Point mutations in a nanobody against the ATP synthase epsilon chain

The target is the ATP synthase epsilon chain from Clostridia: MGKLFHLSVLTPEHEFYSGEVDMLDMSASDGRLCVLADHAPTVVGLTEGEMSFRDSRGVLRWAAASDGFMTVTQDETVVMLQSAEWPEDIDRVRAERSERAAREALLQQQDRQSYLMNQAMLLRAMTRLRVSQHHRVNQ

The starting nanobody, numbered sequentially rather than by an antibody scheme: QVQLQESGGGLVQPGGSLRLSCAASGSVISDSNVGWYRQAPGKQREPVAISNFLGGTDYAEPVKGRFTISRDNAQNKVYLQMNSLKPEDTAVYYCWLYDIRGRSSSWGQGTQVTVSS

A model of the two together, with the target as the first chain:
């Protein structure tokens, strides 16, 4: 268990998570970003992807995270997202349907705006599917 | 309790500019992360700009280079300068504050920005 820092994950609807963690892993525009205690202060733009963190009990937690911002200081990290979902809250059937639809649309796209929109939809669907795999059936 | 009051919204033509203002009370913005979200009709509220209490800033990709967040710590106000406005910028804009010491967030009531010819 590494040194703890406080993590607050916020959406416009509610506080998604608040607690002490020893690591946070997020998707940023240039790849994965891992935050530990004493990370240098920064503001980072976040992209759609898996979020994971280890809480003070040593439990690794996963969520699907949207675009947003993250601000890091020595003892505190605040993540501001458009949306976030726990594995158990993800509708896997809808996500599979969305993935298939986005893949089909990408095969047909001829203009840049439609292509970028469908790439974003595919990324979201795949993220939701990967995160949903952390849901325990007996939980 | 923290209260946020936005102003400066309105109707503007494409290519125009607006400056939004957010007056905060009940919290000191120099000790807070502040920012702006927006909600277009039929869409979820999305982040637009952030200014953390250490001076860092960042922007959502659609607004980079056109919008500038700033603060006046002496007047306890946050601003969003919006230039080169486009119809897709039409939304209700919400001021947001996260109080670092209290670990709590607060929202303004929103101000309407409409970009239409």
């Amino acid at each position: 268990m590494g040194k703890l820092f406080h993590l607050s994950v916020l959406t416009p609807e509610h506080e998604f998570y608040s607690g002490e963690v020893d690591m946070l892993d997020m998707s940023a525009s240039d790849g994965r970003l891992c935050v530990l205690a004493d990370h240098a202060p920064t503001v980072v733009g976040l992209t759609e992807g898996e979020m994971s963190f280890r809480d003070s009990r040593g439990v690794l937690r996963w969520a699907a995270a949207s675009d947003g911002f993250m601000t890091v200081t020595q003892d505190e990290t605040v993540v501001m997202l458009q949306s976030a979902e726990w594995p158990e809250d993800i509708d896997r059937v809808r996500a599979e349907r969305s993935e298939r639809a986005a893949r089909e649309a990408l095969l047909q796209q001829q203009d840049r705006q439609s292509y970028l929109m469908n790439q974003a939809m595919l990324l979201r669907a795949m993220t939701r599917l990967r995160v949903s795999q952390h849901h325990r059936v007996n939980q | 309790q923290v209260q946020l009051q936005e102003s400066g919204g309105g109707l503007v033509q494409p290519g125009g500019s607006l400056r939004l203002s957010c007056a905060a009370s009940g919290s000191v913005i120099s000790d807070s992360n502040v920012g702006w979200y927006r909600q277009a009709p039929g869409k979820q509220r999305e982040p637009v700009a952030i200014s953390n209490f250490l001076g860092g800033t960042d922007y959502a990709e659609p607004v980079k280079g056109r919008f500038t967040i700033s603060r006046d710590n002496a007047q306890n106000k946050v601003y969003l300068q919006m230039n080169s406005l486009k119809p897709e910028d039409t939304a209700v804009y919400y001021c947001w504050l996260y109080d670092i010491r209290g670990r709590s967030s607060s929202w303004g009531q929103g101000t309407q920005v409409t970009v239409s010819s």

All structures and binding outcomes here are computed predictions, with no assay behind them.

1. The first variant is N52W, in the binder's CDR2. N52 sits against target V43 and hydrogen-bonds to target T71. Judged against the parent (the best design so far), the variant's predicted hold on the target is far looser. It has no reliable bound pose, so there are no new contacts to read. Tryptophan is probably too bulky here and poorly shaped to replace the asparagine's hydrogen bond.

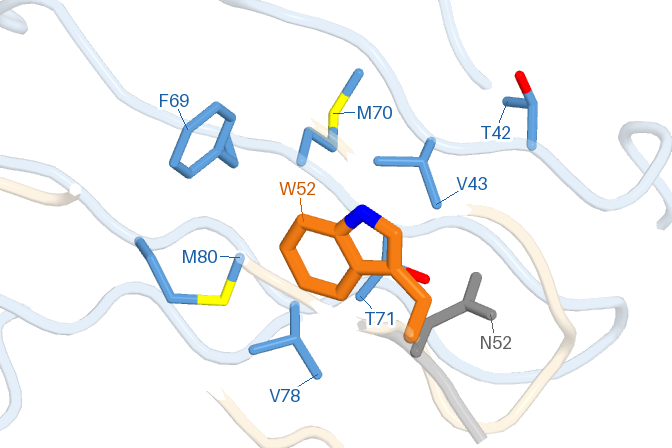
N52W overlaid on the parent's pose near target V43, F69 and T71, with the old side chain gray, the new one orange and target residues blue. Here and below, any dashes link polar atoms that lie close in one sampled model; the text follows the consensus of the predictions, so the two can differ.

2. Next, N52H is paired with F53Y. Binder N52 contacts target V43 and T71, while F53 leans on target T73. When it comes to this pair, predicted binding gets much worse. Again the complex can't be placed with confidence. Histidine may fit poorly where asparagine sat, but the tyrosine could also be responsible.

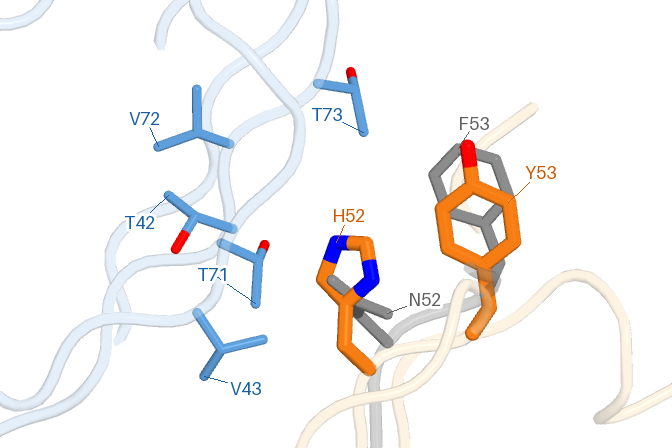
N52H and F53Y beside target V43, T71 and T73.

3. F53K alone replaces the ring that rests on target T73. The variant's affinity is estimated to be far higher than the parent's, and it becomes the new parent. Lysine makes no consistent target contact, so the contacts don't explain the gain. One possibility is that a flexible, positive side chain suits this polar edge, near target D75, better than a hydrophobic ring.

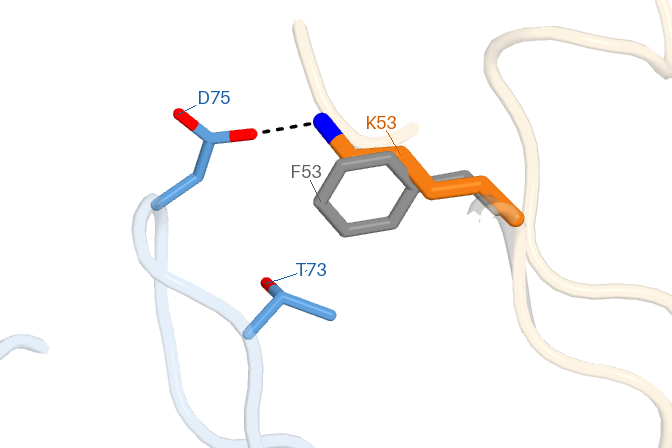
F53K with target T73 and D75.

4. G56Q and D58Y come together in CDR2. Binder G56 only grazes target V43, and D58 touches target F69 and hydrogen-bonds to the backbone of target G45. If you make both mutations, predicted binding stays about put, and the parent is kept. Q56 hydrogen-bonds to the backbone of target P41 and T42, and Y58 lies across target V43, G45 and F69. However, the binder's framework gives up contacts with target P12 and Q82, so gains and losses may cancel.

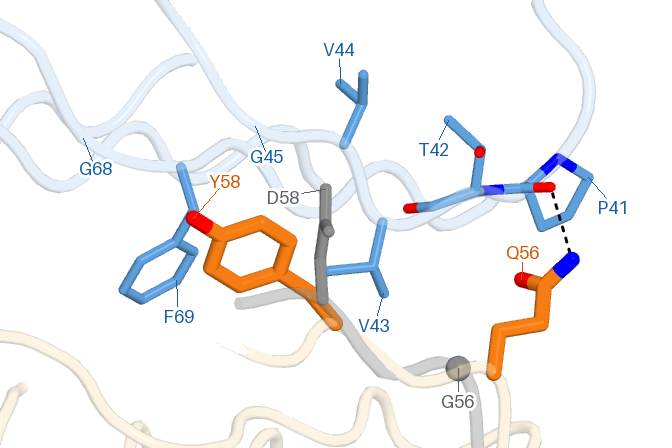
G56Q and D58Y along target P41, T42, V43, G45 and F69.

5. D31I changes a CDR1 residue with no lasting contact to the target. Here's my read of the prediction: probably no real difference in affinity. Isoleucine doesn't engage the target either, and the parent keeps its aspartate. This side chain likely lies too far from the interface to matter much.

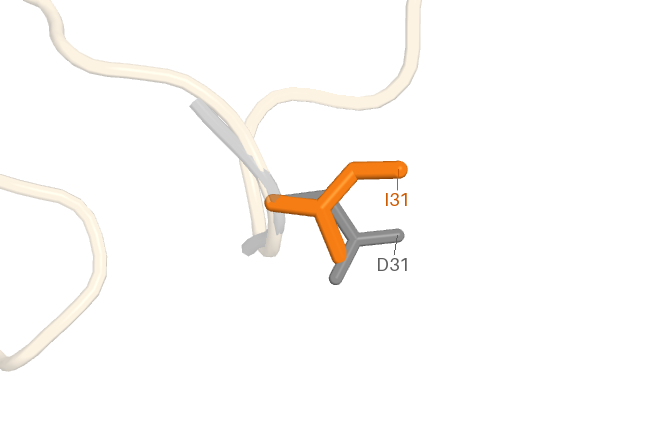
D31I, with no target residue close enough to show.

6. This variant combines N33G in CDR1 with S105E in CDR3. Binder N33 brushes target T71 and V78, and S105 just reaches target L10. Against the parent, the modelled hold is far looser. No dependable pose emerges. Glycine could loosen the loop, and glutamate would put a charge beside a leucine, but this variant can't separate those effects.

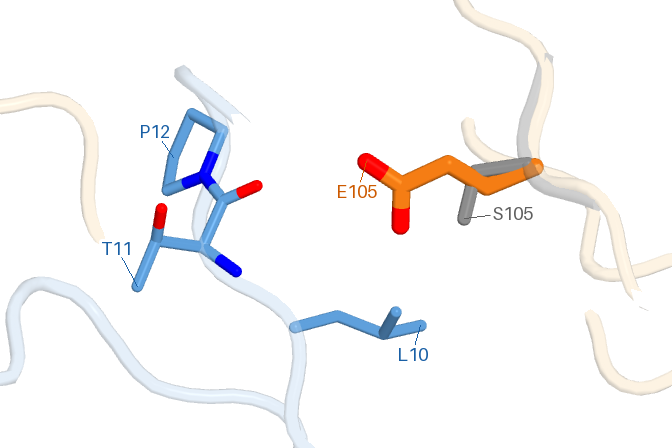
S105E overlaid on the parent's pose, near target L10, T11 and P12.

7. D58Y now appears alone, replacing the aspartate that touches target F69 and bonds to the target's G45 backbone. Here, predicted binding stays about where it was, and the parent stands. The tyrosine covers target V43, G45 and F69, but the hydrogen bond goes, along with some framework contacts to target P12 and Q82. This looks like another even trade. It also suggests that Q56 added little in variant 4, despite its hydrogen bonds.

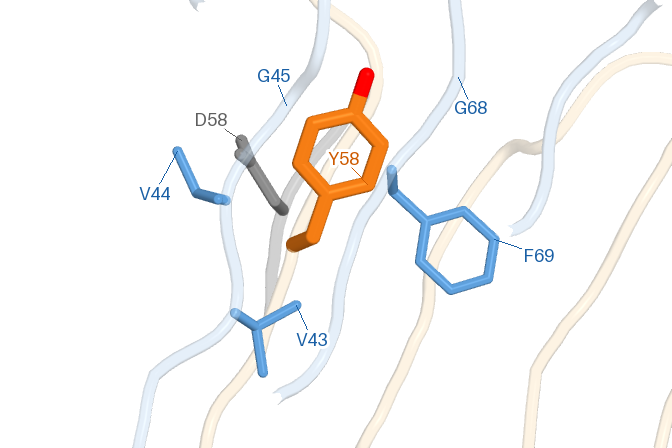
D58Y next to target V43, G45 and F69.

8. N33R puts a long, charged side chain where the binder's asparagine lightly touches target T71 and V78. Its affinity is estimated to be far lower than the parent's. The variant has no well-defined bound position. Even with acidic target E76 nearby, there may simply be too little room for arginine.

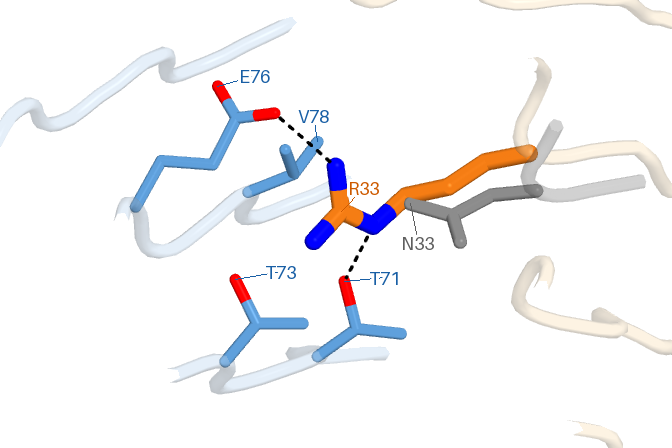
N33R among target T71, T73, E76 and V78.

9. N52Y substitutes the binder residue that rests on target V43 and hydrogen-bonds to target T71. Make this mutation and predicted binding goes down sharply. The pose is again uncertain. Tyrosine can form hydrogen bonds, but its hydroxyl sits at the far end of a rigid ring, probably out of position for a bond that suits a short side chain.

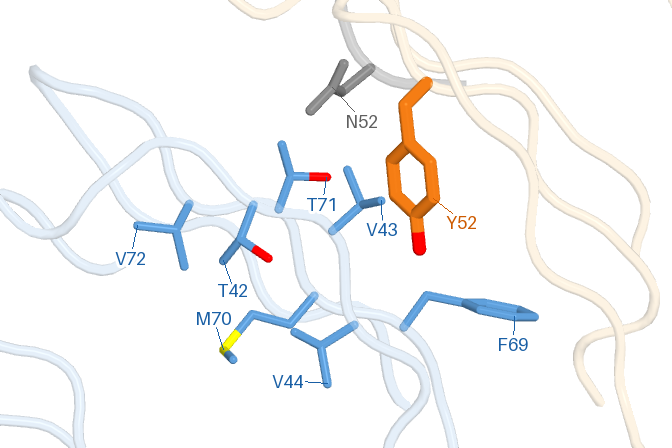
N52Y near target V43, F69 and T71.

10. N52R is combined with S105H, changing the binder's partner for target V43 and T71 as well as its light contact with target L10. My read of the prediction is a large loss in affinity. No trustworthy pose comes out. S105H isn't tested alone, but I suspect position 52, since every larger residue tried there has gone with the same result.

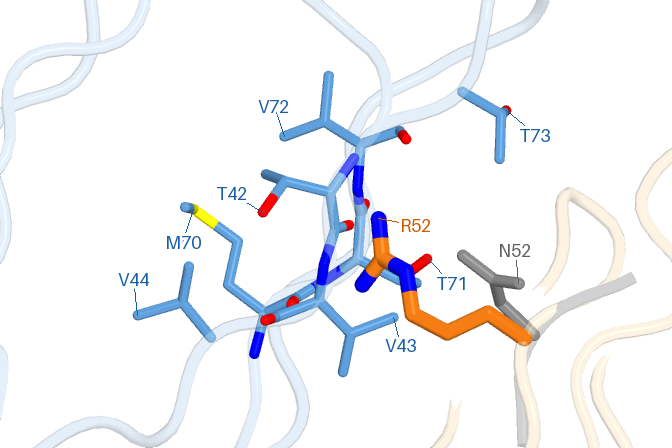
N52R overlaid on the parent's pose, near target V43, T71 and T73.

11. L54K and G56N both alter CDR2, where binder L54 rests on target P41 and G56 skims target V43. Compared with the parent, the predicted hold is far looser. N56 does meet V43, but K54 hardly reaches P41. Target T71 also trades its hydrogen bond with binder N52 for one with binder N33. The weaker hydrophobic contact or a shifted loop could be the cause, and neither mutation is isolated.

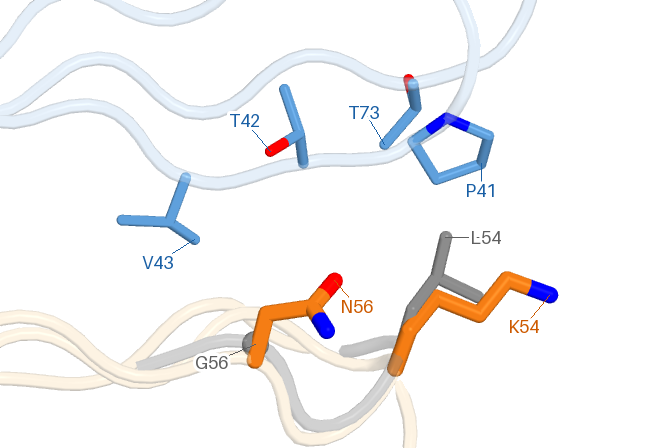
L54K and G56N facing target P41, T42, V43 and T73.

12. N33G on its own removes the side chain that brushes target T71 and V78. With this mutation, modelled binding gets much worse. Glycine makes no stable target contact, and so small a contact change hardly explains the drop. Since arginine also fares badly, asparagine may be the right size to fill this space or support the neighboring loops. N33G could therefore account for variant 6, leaving the effect of S105E unknown.

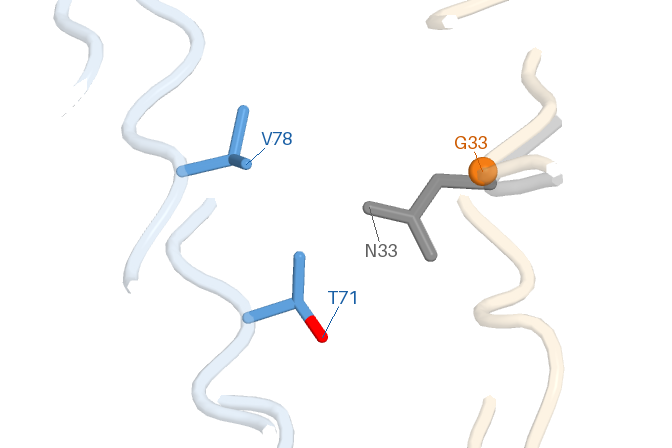
N33G opposite target T71 and V78.

13. Y98K is in CDR3. The binder's tyrosine lies against target L10 and V78 and hydrogen-bonds to target S8 and E76. The variant's affinity is estimated to be lower than the parent's. Lysine still touches L10 and V78 and forms a salt bridge with E76, but the S8 bond is gone, as is the hydrogen bond from binder R103 to target H6. The charge pair apparently doesn't make up for the ring and its hydroxyl.

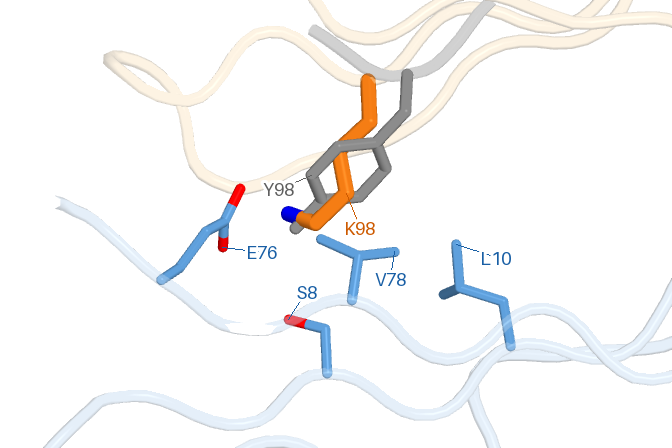
Y98K with target S8, L10, E76 and V78.

14. L54F and G56D change the binder's contact with target P41 and its slight touch on target V43. If you make both, computed binding goes down a long way. F54 reaches target P41 and T73, and D56 meets V43, yet binder N52 again loses its hydrogen bond to target T71 as binder N33 gains one. The echo of variant 11 suggests a displaced CDR2, though either mutation could be behind it.

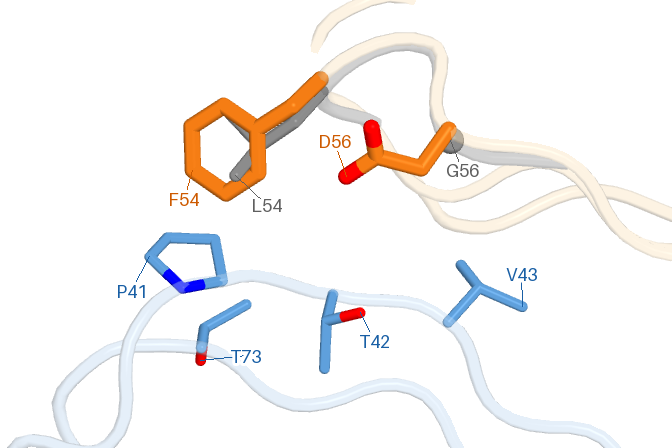
L54F and G56D beside target P41, T42, V43 and T73.

15. Y98S keeps a hydroxyl but removes the ring, at the binder position contacting target S8, L10, E76 and V78. I read the prediction as a large loss in affinity. Serine only just reaches V78, and binder R103 no longer rests against target H6. Lysine's milder loss suggests that length and nonpolar surface matter here, and that a hydroxyl helps only if it can reach its partners.

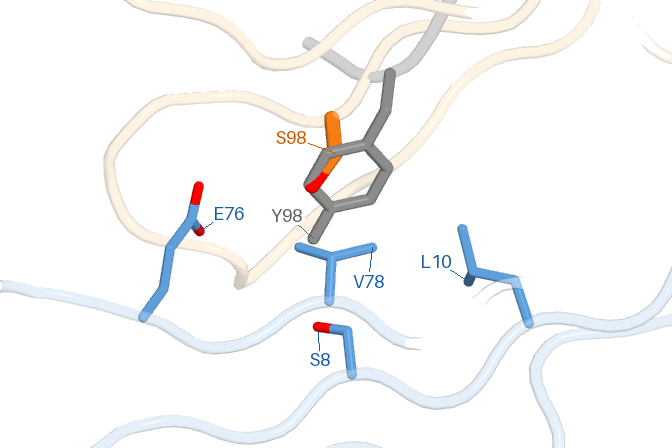
Y98S across from target S8, L10, E76 and V78.

16. D58A comes with I100T in CDR3. Binder D58 touches target F69 and bonds to the target's G45 backbone, while I100 sits against target E76. Relative to the parent, the predicted hold is firmer, and both mutations carry forward. A58 keeps the F69 contact without the hydrogen bond, T100 stays against E76, and binder Y37 gains a bond to the backbone of target L81. Removing a charge beside a phenylalanine may help, as may placing a polar residue beside a glutamate. Neither can take the credit alone.

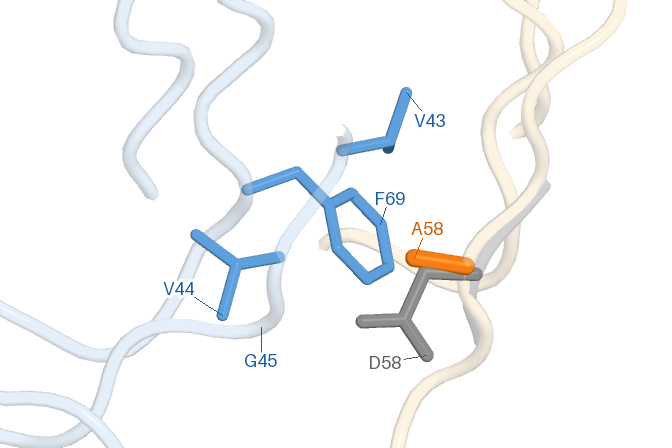
D58A near target V43, G45 and F69.

17. S105T adds a methyl group to the binder serine that just reaches target L10. For this variant, predicted binding stays about where it was, so serine remains in the parent. Threonine's touch on L10 is equally faint, probably because it is too short. Elsewhere, binder K53 forms a salt bridge with target D75 while other contacts slip, with no clear net benefit.

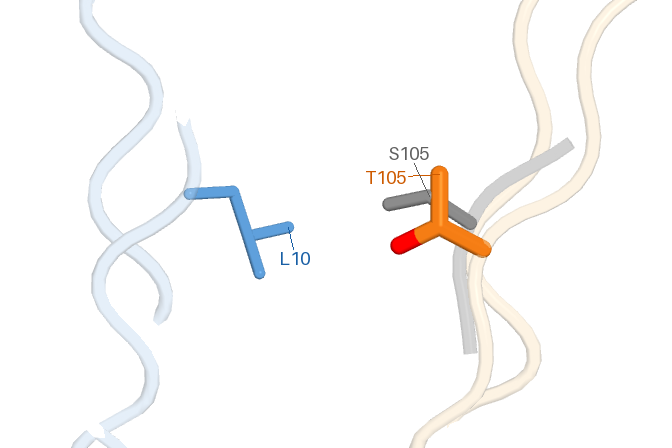
S105T and target L10.

18. S105L puts a longer, nonpolar side chain in place of that serine beside target L10. Its affinity is estimated to be higher than the parent's, and it is kept. Leucine nestles against target L10 and M80, and binder Q44 gains a hydrogen bond to target Q82. The likely reason is that leucine covers a hydrophobic patch that serine and threonine can hardly reach.

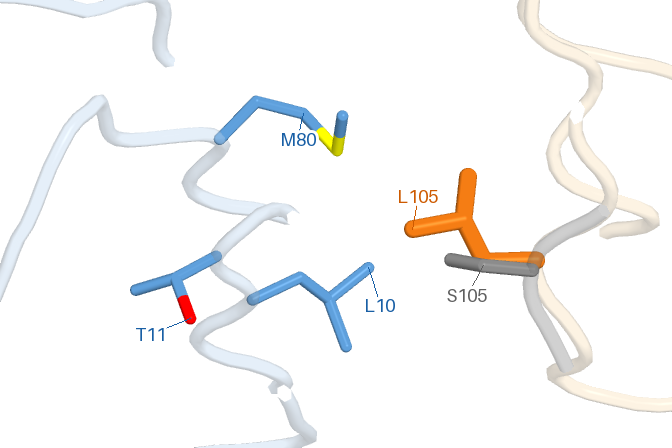
S105L with target L10, T11 and M80.

The best design overall carries F53K, D58A, I100T and S105L. It is predicted to bind far better than the starting nanobody, with a confidently modelled interface.

Its sequence is: QVQLQESGGGLVQPGGSLRLSCAASGSVISDSNVGWYRQAPGKQREPVAISNKLGGTAYAEPVKGRFTISRDNAQNKVYLQMNSLKPEDTAVYYCWLYDTRGRSLSWGQGTQVTVSS

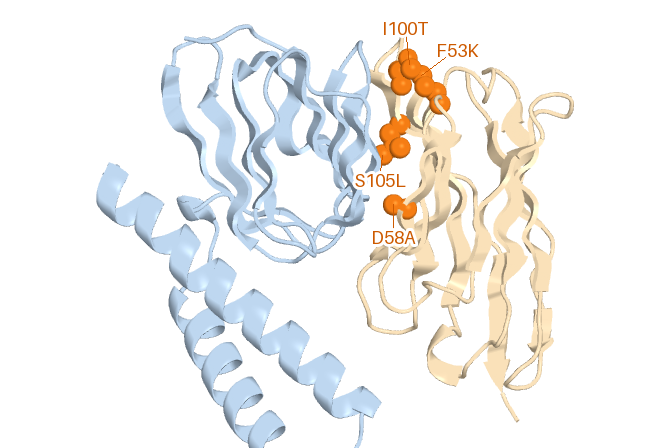
The final complex, with the target pale blue, the binder pale orange and the side chains that differ from the start as orange spheres.

The predictions favor a binder that covers the hydrophobic face of the target's strands and places hydrogen bonds accurately around it. In CDR3, that means leucine at 105 against target L10 and M80, and tyrosine at 98 spanning target L10 and V78 while bonding to S8. In CDR2, they favor the short N52 bonded to target T71, and lysine over phenylalanine at 53, which in the final model touches target T73 and pairs with D75. Binder A58 by target F69 and T100 are supported only as a pair.

Other binder residues contribute contacts but are never mutated. I50 and P47 cover target F69, W96 meets target M80, and R103 engages target H6 and E76. In the framework, Y37, R45 and W107 surround target P12, and Q44 bonds to target Q82.

The predictions argue against bulky residues at binder position 52, glycine or arginine at 33, and lysine or serine at 98. They also disfavor the paired changes at 54 and 56 that cost N52 its hydrogen bond. Extra contacts alone are a poor guide, since several variants gain them with no improvement in predicted binding.